# Single changes in a nanobody designed against a dioxygenase ferredoxin

The starting design was a 125-residue nanobody that sat with all three of its CDR loops against an acidic surface of its target, the ferredoxin component of the naphthalene 1,2-dioxygenase/salicylate 5-hydroxylase systems. All structures were predicted, and all binding changes were computed from them rather than measured.

Target sequence: MTQWLDAAAFDEIEDEDVMRFDHGGHTYAIYRVEDNVYASDGLCTHEHVQLSDGLVMGHVIECPKHNGRFDVRDGRPLCAPVCEKLKTYPAKVEGGRILIEV

Starting nanobody: EVQLVESGGGVVQPGRSLRLSCAASGFTVSRRFMHWVRQAPGKGLEWIGNIPTDGNTEYNPSLKSLVTISRDDSTNTLYLQMNSLRAEDTAIYYCAKARTKKPYPDFDYSLISSWGKGTLVTVSS

Predicted structure:
């Protein structure tokens, strides 16, 4: 079963930025690139640190402690071959709200 | 709308301690990278420190022994504890919401999207 969760107001997050969203004992990261939003698991796969504390550059999220990089659109790793793929979730903007499907 | 309101400033004697508050509305402080910055009279901005979403604070090395940043998620409030205050700590203190940035030393103030109104701390004997 999946459901759409209301995570935040769209105007809460700036272009090329990330924010943390916790729900049901799970942490997520929410990204904005231009007028589009994206969502992933909140923990980096190689360090288990919060990606919401990382740097967004275009469609890339860089882990705050290491050179781990992922594409926010599909979670594919963009670093050394030891990086695991990041799980992503459908995200959209409706009525000024960011919704994610988990 | 995003708002940041600092409080707790005032006139204090050297050697004393002071805790500043920053009440936030329009967003959740624990979900964003938050900063404290100050500006002494006639001086540029000085970055004090930050608190990331994981809570692992970082500080300007020159102030690290004198300050502590914390937050209370239940009240959506950011705090700055300052100890052993000196005359050079006289400044307007701001809390700030910014795009996420890698740690000090080269803080980029252009990343700040929202500033508080500031609270004046005057340290005088």
């Amino acid at each position: 079963m999946t459901q759409w969760l209301d995570a935040a107001a769209f105007d809460e997050i700036e272009d090329e930025d990330v924010m943390r969203f916790d729900h049901g004992g799970h942490t997520y990261a929410i990204y904005r690139v231009e007028d589009n939003v994206y969502a992933s698991d909140g923990l980096c796969t190689h360090e288990h640190v919060q990606l919401s504390d990382g740097l967004v550059m275009g469609h890339v999220i860089e882990c705050p402690k290491h050179n781990g990089r992922f594409d926010v659109r599909d979670g594919r790793p963009l670093c050394a071959p030891v990086c695991e793929k990041l799980k992503t979730y459908p995200a959209k903007v409706e009525g000024g709200r960011i919704l994610i499907e988990v | 709308e995003v708002q940041l309101v600092e409080s707790g400033g005032g006139v204090v004697q050297p050697g004393r301690s002071l805790r500043l508050s920053c009440a936030a509305s329009g967003f959740t402080v624990s979900r964003r990278f938050m900063h404290w910055v100050r500006q002494a009279p006639g001086k540029g901005l000085e970055w004090i420190g930050n608190i990331p979403t994981d809570g692992n604070t970082e500080y300007n090395p020159s102030l690290k022994s004198l300050v502590t940043i914390s937050r209370d998620d239940s009240t959506n409030t950011l705090y700055l504890q300052m100890n052993s205050l000196r005359a050079e700590d006289t400044a307007i203190y701001y809390c700030a919401k910014a795009r996420t940035k890698k740690p000090y030393p080269d803080f980029d103030y252009s990343l700040i999207s929202s500033w508080g109104k500031g609270t004046l701390v005057t340290v005088s004997s």

Residues are numbered sequentially along each chain, without an antibody numbering scheme. In CDR1, F27 rested on target E12, R31 lay along target M19 to F21, and R32 formed a salt bridge with target D17. Nanobody F33 and the CDR2 residues P52, T53 and D54 gathered around target D53. From CDR3, K97 and S113 met target E14, while R99 paired with target E16. Each variant carried one change and was compared with the parent, meaning the best design up to that point.

1. F27N, in CDR1, was predicted to be neutral. The smaller asparagine gave up most of the ring's contact with target E12, but neighbouring T28 gained a hydrogen bond to that glutamate, which may have offset the loss. The parent was retained.

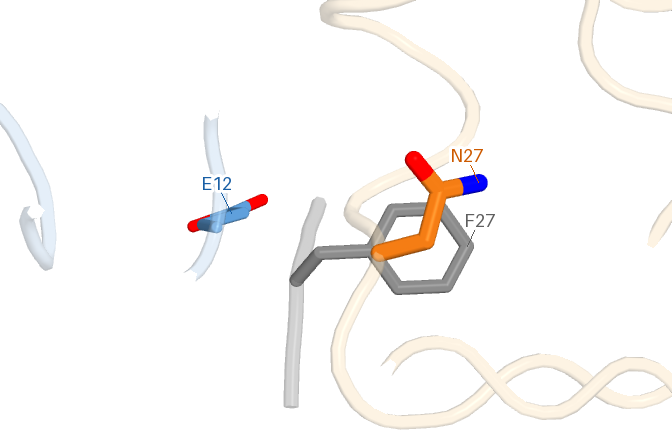
F27N beside target E12, with the old side chain in gray, the new one in orange and the target in blue. Throughout, dashed lines are the polar contacts of just the one model drawn; a bond that most other predictions lack is treated as absent in the text.

2. D54G, in CDR2, had a positive predicted effect. The aspartate had held its negative charge close to target D53. Glycine kept the backbone hydrogen bond to D53 and probably relieved the repulsion. Although nanobody R32 lost a hydrogen bond to the backbone of target E12, this variant became the parent.

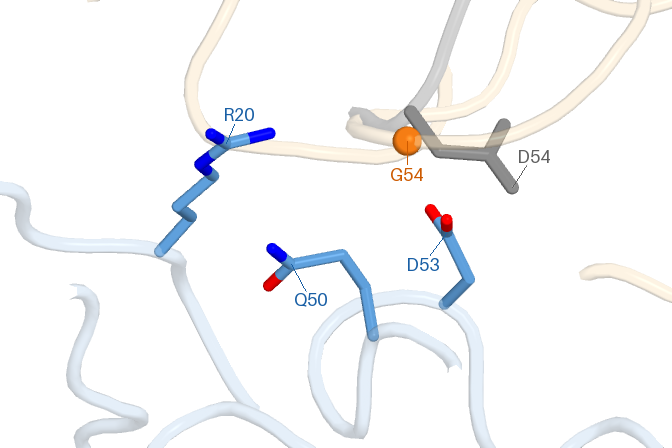
D54G with target R20, Q50 and D53.

3. The CDR1 variant G26E was expected to be a much weaker binder and was set aside. The glycine had only grazed target E12, and the variant could not be placed reliably. An added carboxylate may be unwelcome near this acidic surface, or the loop may need glycine's flexibility.

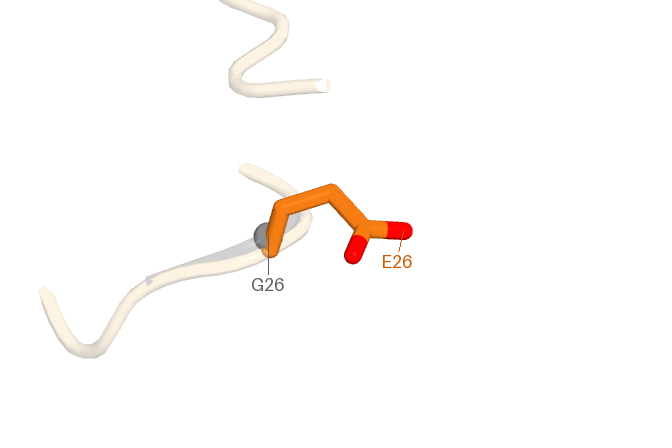
G26E, laid onto the parent's pose.

4. T28H, also in CDR1, was predicted to be strongly deleterious and was not kept. The threonine had scarcely reached target E12, and no dependable pose emerged with histidine, so the contacts did not explain the loss.

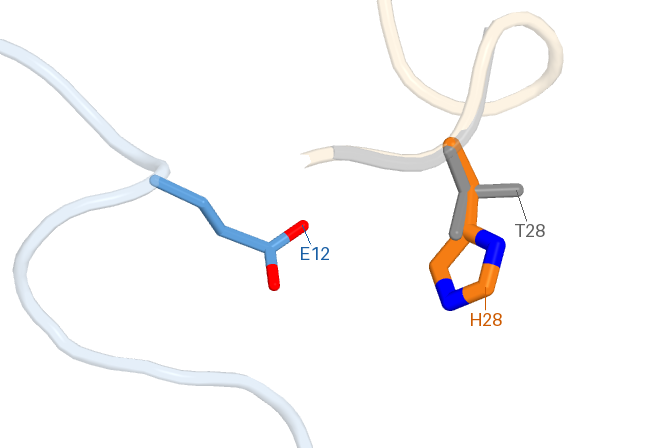
T28H near target E12, laid onto the parent's pose.

5. With F27H, the nanobody was predicted to bind more tightly, and the change was carried forward alongside D54G. Histidine lay against target E12 as phenylalanine had. A polar ring plausibly suits a glutamate better, while preserving the packing that asparagine had largely lost.

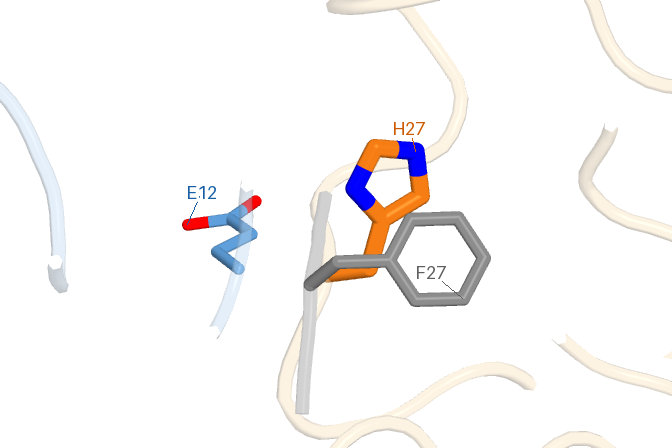
F27H with target E12.

6. T28H was tried again, now next to H27, and its predicted effect was strongly negative. Both side chains made only marginal contact with target E12. Nanobody T53 lost its packing against target D53, which may reflect a shift in the interface, but no local cause was evident. T28 stayed.

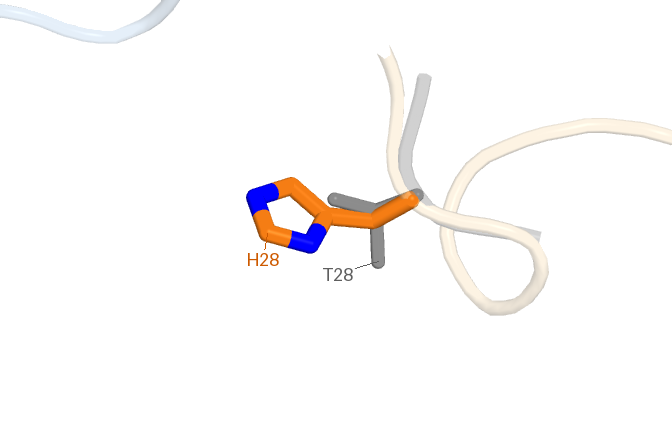
T28H in the parent carrying H27.

7. S30P, in CDR1, gave a variant predicted to bind far more weakly, and it was dropped. The serine had merely brushed target R20, and the proline variant had no reliable pose. Proline restricts the backbone and removes an amide hydrogen, so it may have distorted the loop just ahead of R31 and R32.

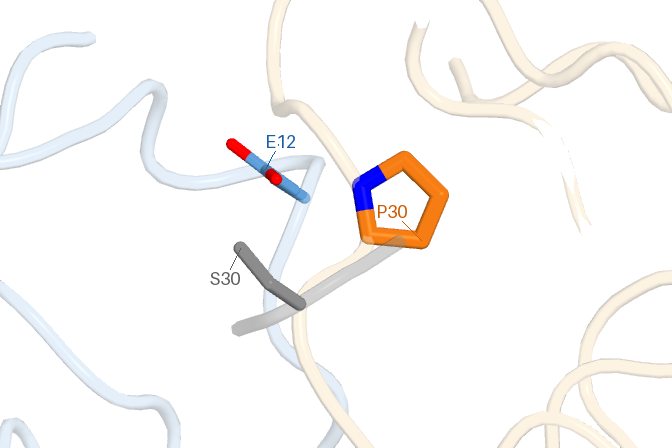
S30P, laid onto the parent's pose, with target E12.

8. P52D, in CDR2, was predicted to be highly deleterious, so proline remained. In this parent P52 lay at the fringe of target D53. The variant's placement was uncertain, but aspartate could have restored the kind of repulsion removed at nanobody position 54, besides loosening the loop.

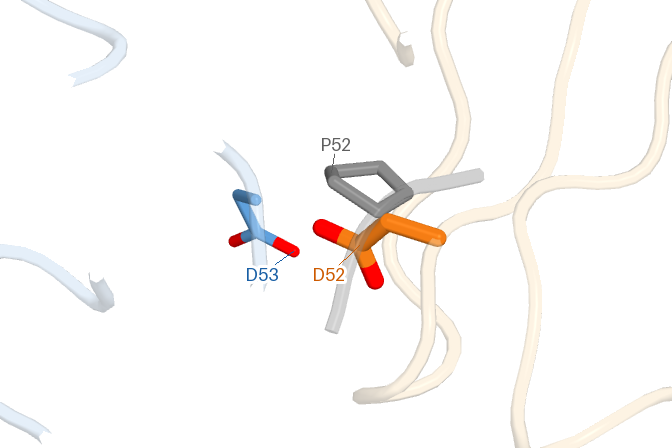
P52D with target D53.

9. At the next CDR2 position, T53I had a large negative predicted effect and was rejected. The threonine had hydrogen-bonded to target S52 and D53, and had met target R20 and D53 through both packing and backbone hydrogen bonds. No trustworthy pose was found with isoleucine. It is branched like threonine but lacks the hydroxyl, which suggests that this site needs a small hydrogen-bonding group.

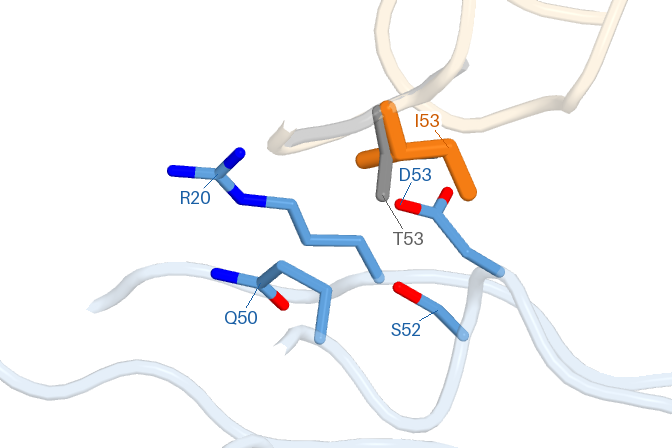
T53I among target R20, Q50, S52 and D53.

10. The CDR3 variant R99Y was expected to be a weaker binder, leaving the parent unchanged. Arginine had lain against target E16 and D17, forming a salt bridge with E16 and a hydrogen bond to its backbone. Tyrosine instead packed against and hydrogen-bonded to target E14, while nanobody K101 gained a hydrogen bond to the backbone of target G54. These contacts apparently did not make up for losing a positive charge among acidic residues.

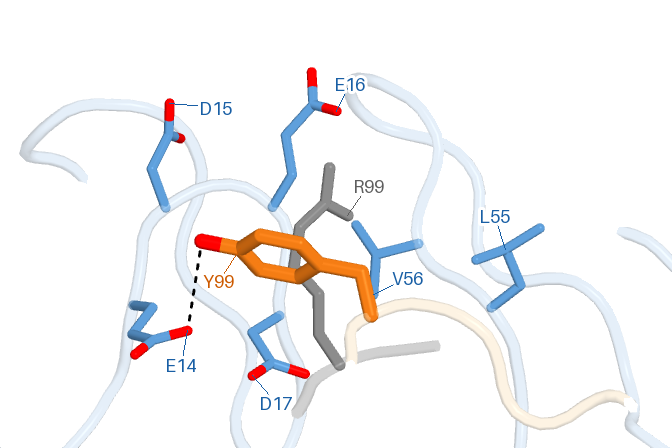
R99Y with target E14 to D17, L55 and V56.

11. For K97Q, at the base of CDR3, the predicted effect was strongly negative, and lysine was kept. It had formed a salt bridge with target E14, which neutral glutamine cannot reproduce. The lost charge was a likely cause, although the variant could not be positioned with confidence.

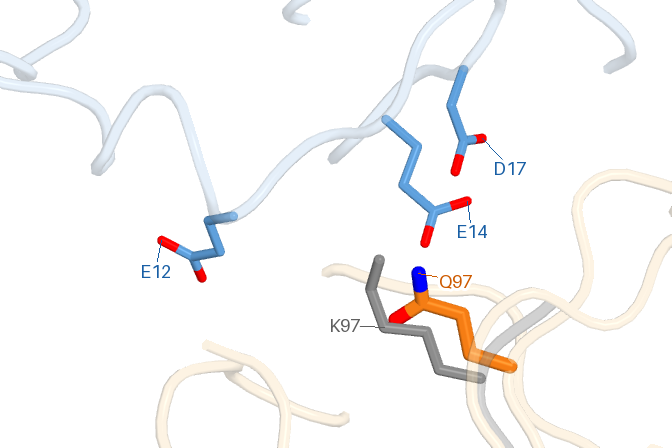
K97Q with target E12, E14 and D17.

12. With R31M in CDR1, the nanobody was predicted to bind much more weakly, and the change was discarded. Arginine had hydrogen-bonded to the backbone of target A7 and R20 while lying along M19, R20 and F21. Methionine kept only the packing against M19 and a bond between its own backbone and that of R20. Nanobody S113 also lost its hydrogen bond to target E14. A long side chain without arginine's polar tip seemed insufficient.

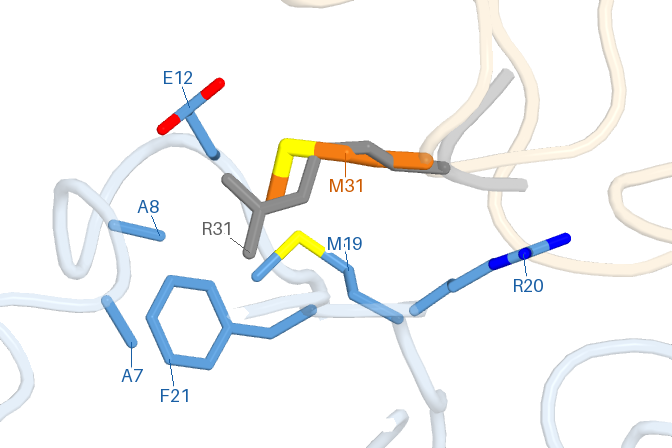
R31M with target A7, A8, E12 and M19 to F21.

13. F33S, in CDR1, was predicted to be strongly beneficial, and the variant became the parent. Phenylalanine had pressed against target D53, whereas serine hardly touched it. Nanobody K101 gained packing against target G54 and a salt bridge with target E62, though S113 lost its hydrogen bond to target E14. Removing a bulky nonpolar ring from beside a carboxylate may have let CDR3 settle more closely.

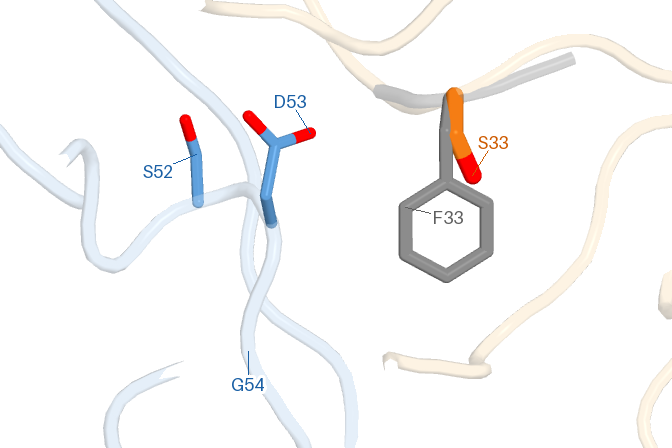
F33S with target S52, D53 and G54.

14. The R31W variant was expected to be a far weaker binder and was not pursued. Tryptophan kept the main-chain bond with target R20 and lay against R20, F21 and D22, but lost arginine's hydrogen bonds to the backbone of A7 and R20. Nanobody R32 gained packing against target M19 but lost its bond to the backbone of target G54, and H27 and T28 lost theirs to target E12. As with methionine, packing did not appear to replace arginine's hydrogen bonds.

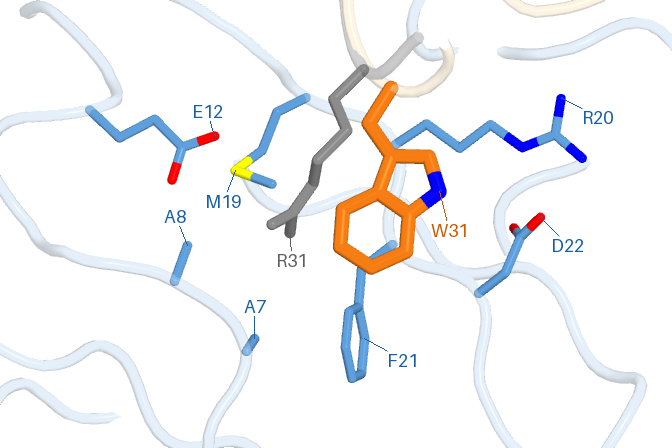
R31W with target A7, A8, E12 and M19 to D22.

15. R99E had a strongly negative predicted effect, and the parent stood. Here arginine had rested on target E16 and D17 without its earlier salt bridge. Glutamate still touched D17 but brought a like charge close to it, a probable source of repulsion. Nanobody K97 gained a salt bridge with target D17, while K101 lost its packing against target L55.

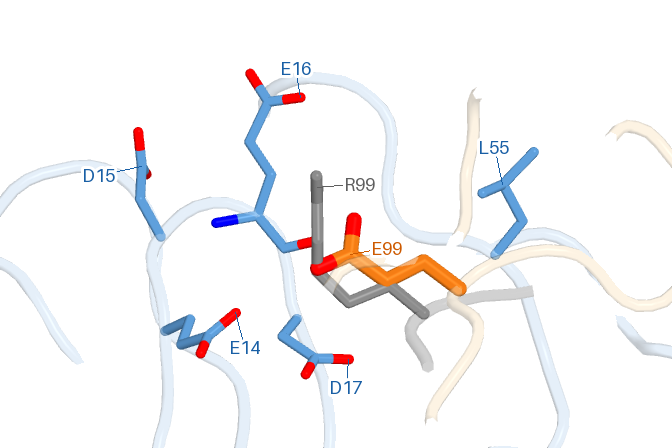
R99E with target E14 to D17 and L55.

16. P52H was predicted to be highly deleterious and was not adopted. Histidine made fuller contact with target D53 than proline had, so lost contact could not explain the result. Since aspartate had also fared badly, proline may serve mainly to shape CDR2.

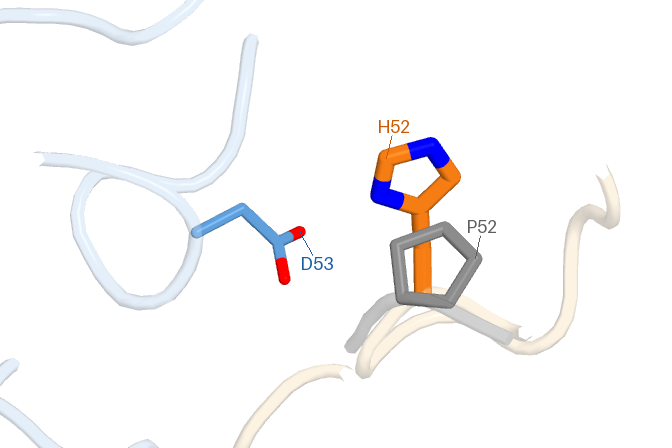
P52H with target D53.

17. G54A left predicted binding essentially unchanged, and glycine was retained. Alanine preserved the backbone hydrogen bond to target D53, and nanobody P52 gained packing against that residue. Tolerance of a methyl group suggested that D54G had helped by removing the carboxylate more than by adding flexibility.

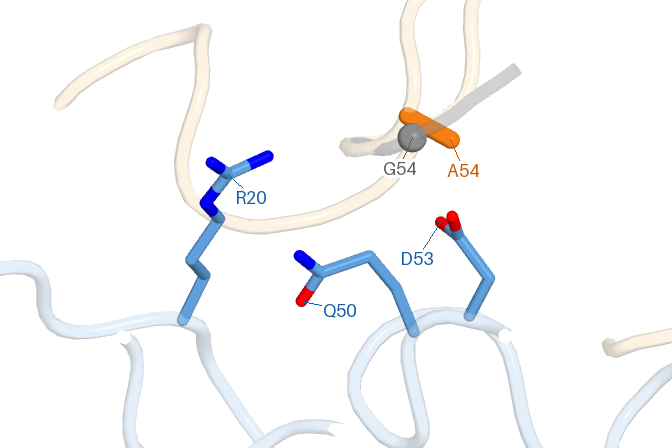
G54A with target R20, Q50 and D53.

18. The R99H variant was predicted to bind far more weakly, so arginine stayed. Histidine hydrogen-bonded to target E14 and D17 and still packed against D17, but no longer against E16. Nanobody H27 and K97 lost their hydrogen bonds to target E12, and K101 its packing against target L55. Shorter and mostly uncharged, histidine probably complemented this acidic stretch less well than arginine.

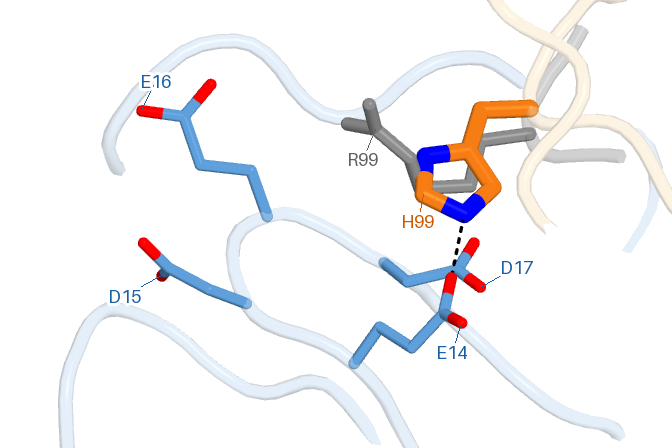
R99H with target E14, D15, E16 and D17.

The best design was D54G+F27H+F33S. It had a confidently modelled interface and was predicted to bind much more tightly than the starting nanobody.

Final nanobody: EVQLVESGGGVVQPGRSLRLSCAASGHTVSRRSMHWVRQAPGKGLEWIGNIPTGGNTEYNPSLKSLVTISRDDSTNTLYLQMNSLRAEDTAIYYCAKARTKKPYPDFDYSLISSWGKGTLVTVSS

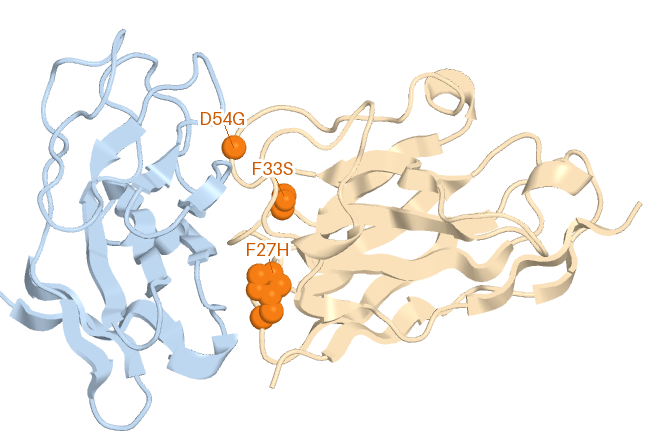
The final complex, with the target in pale blue, the nanobody in pale orange and the side chains changed by D54G+F27H+F33S as orange spheres.

Against this target, the predictions favored a binder rich in positive charge and hydrogen-bond donors. They preferred arginine at position 31, bonding to the backbone of target A7 and R20, lysine at 97, near target E12 and E14, and arginine at 99, against target E16 and D17. Nanobody R32 and K101 formed salt bridges with target D17 and E62 in the final model, although neither was varied. At position 27, the polar ring of histidine suited target E12 best of the residues tried.

Around target D53, the predictions favored compact, uncharged binder residues: serine at 33, proline at 52, threonine at 53, and glycine or alanine at 54. They disfavored acidic side chains near the target's carboxylates, hydrophobic replacements for R31 or T53, and the changes tried at G26, T28 and S30, even though those three residues made little contact with the target.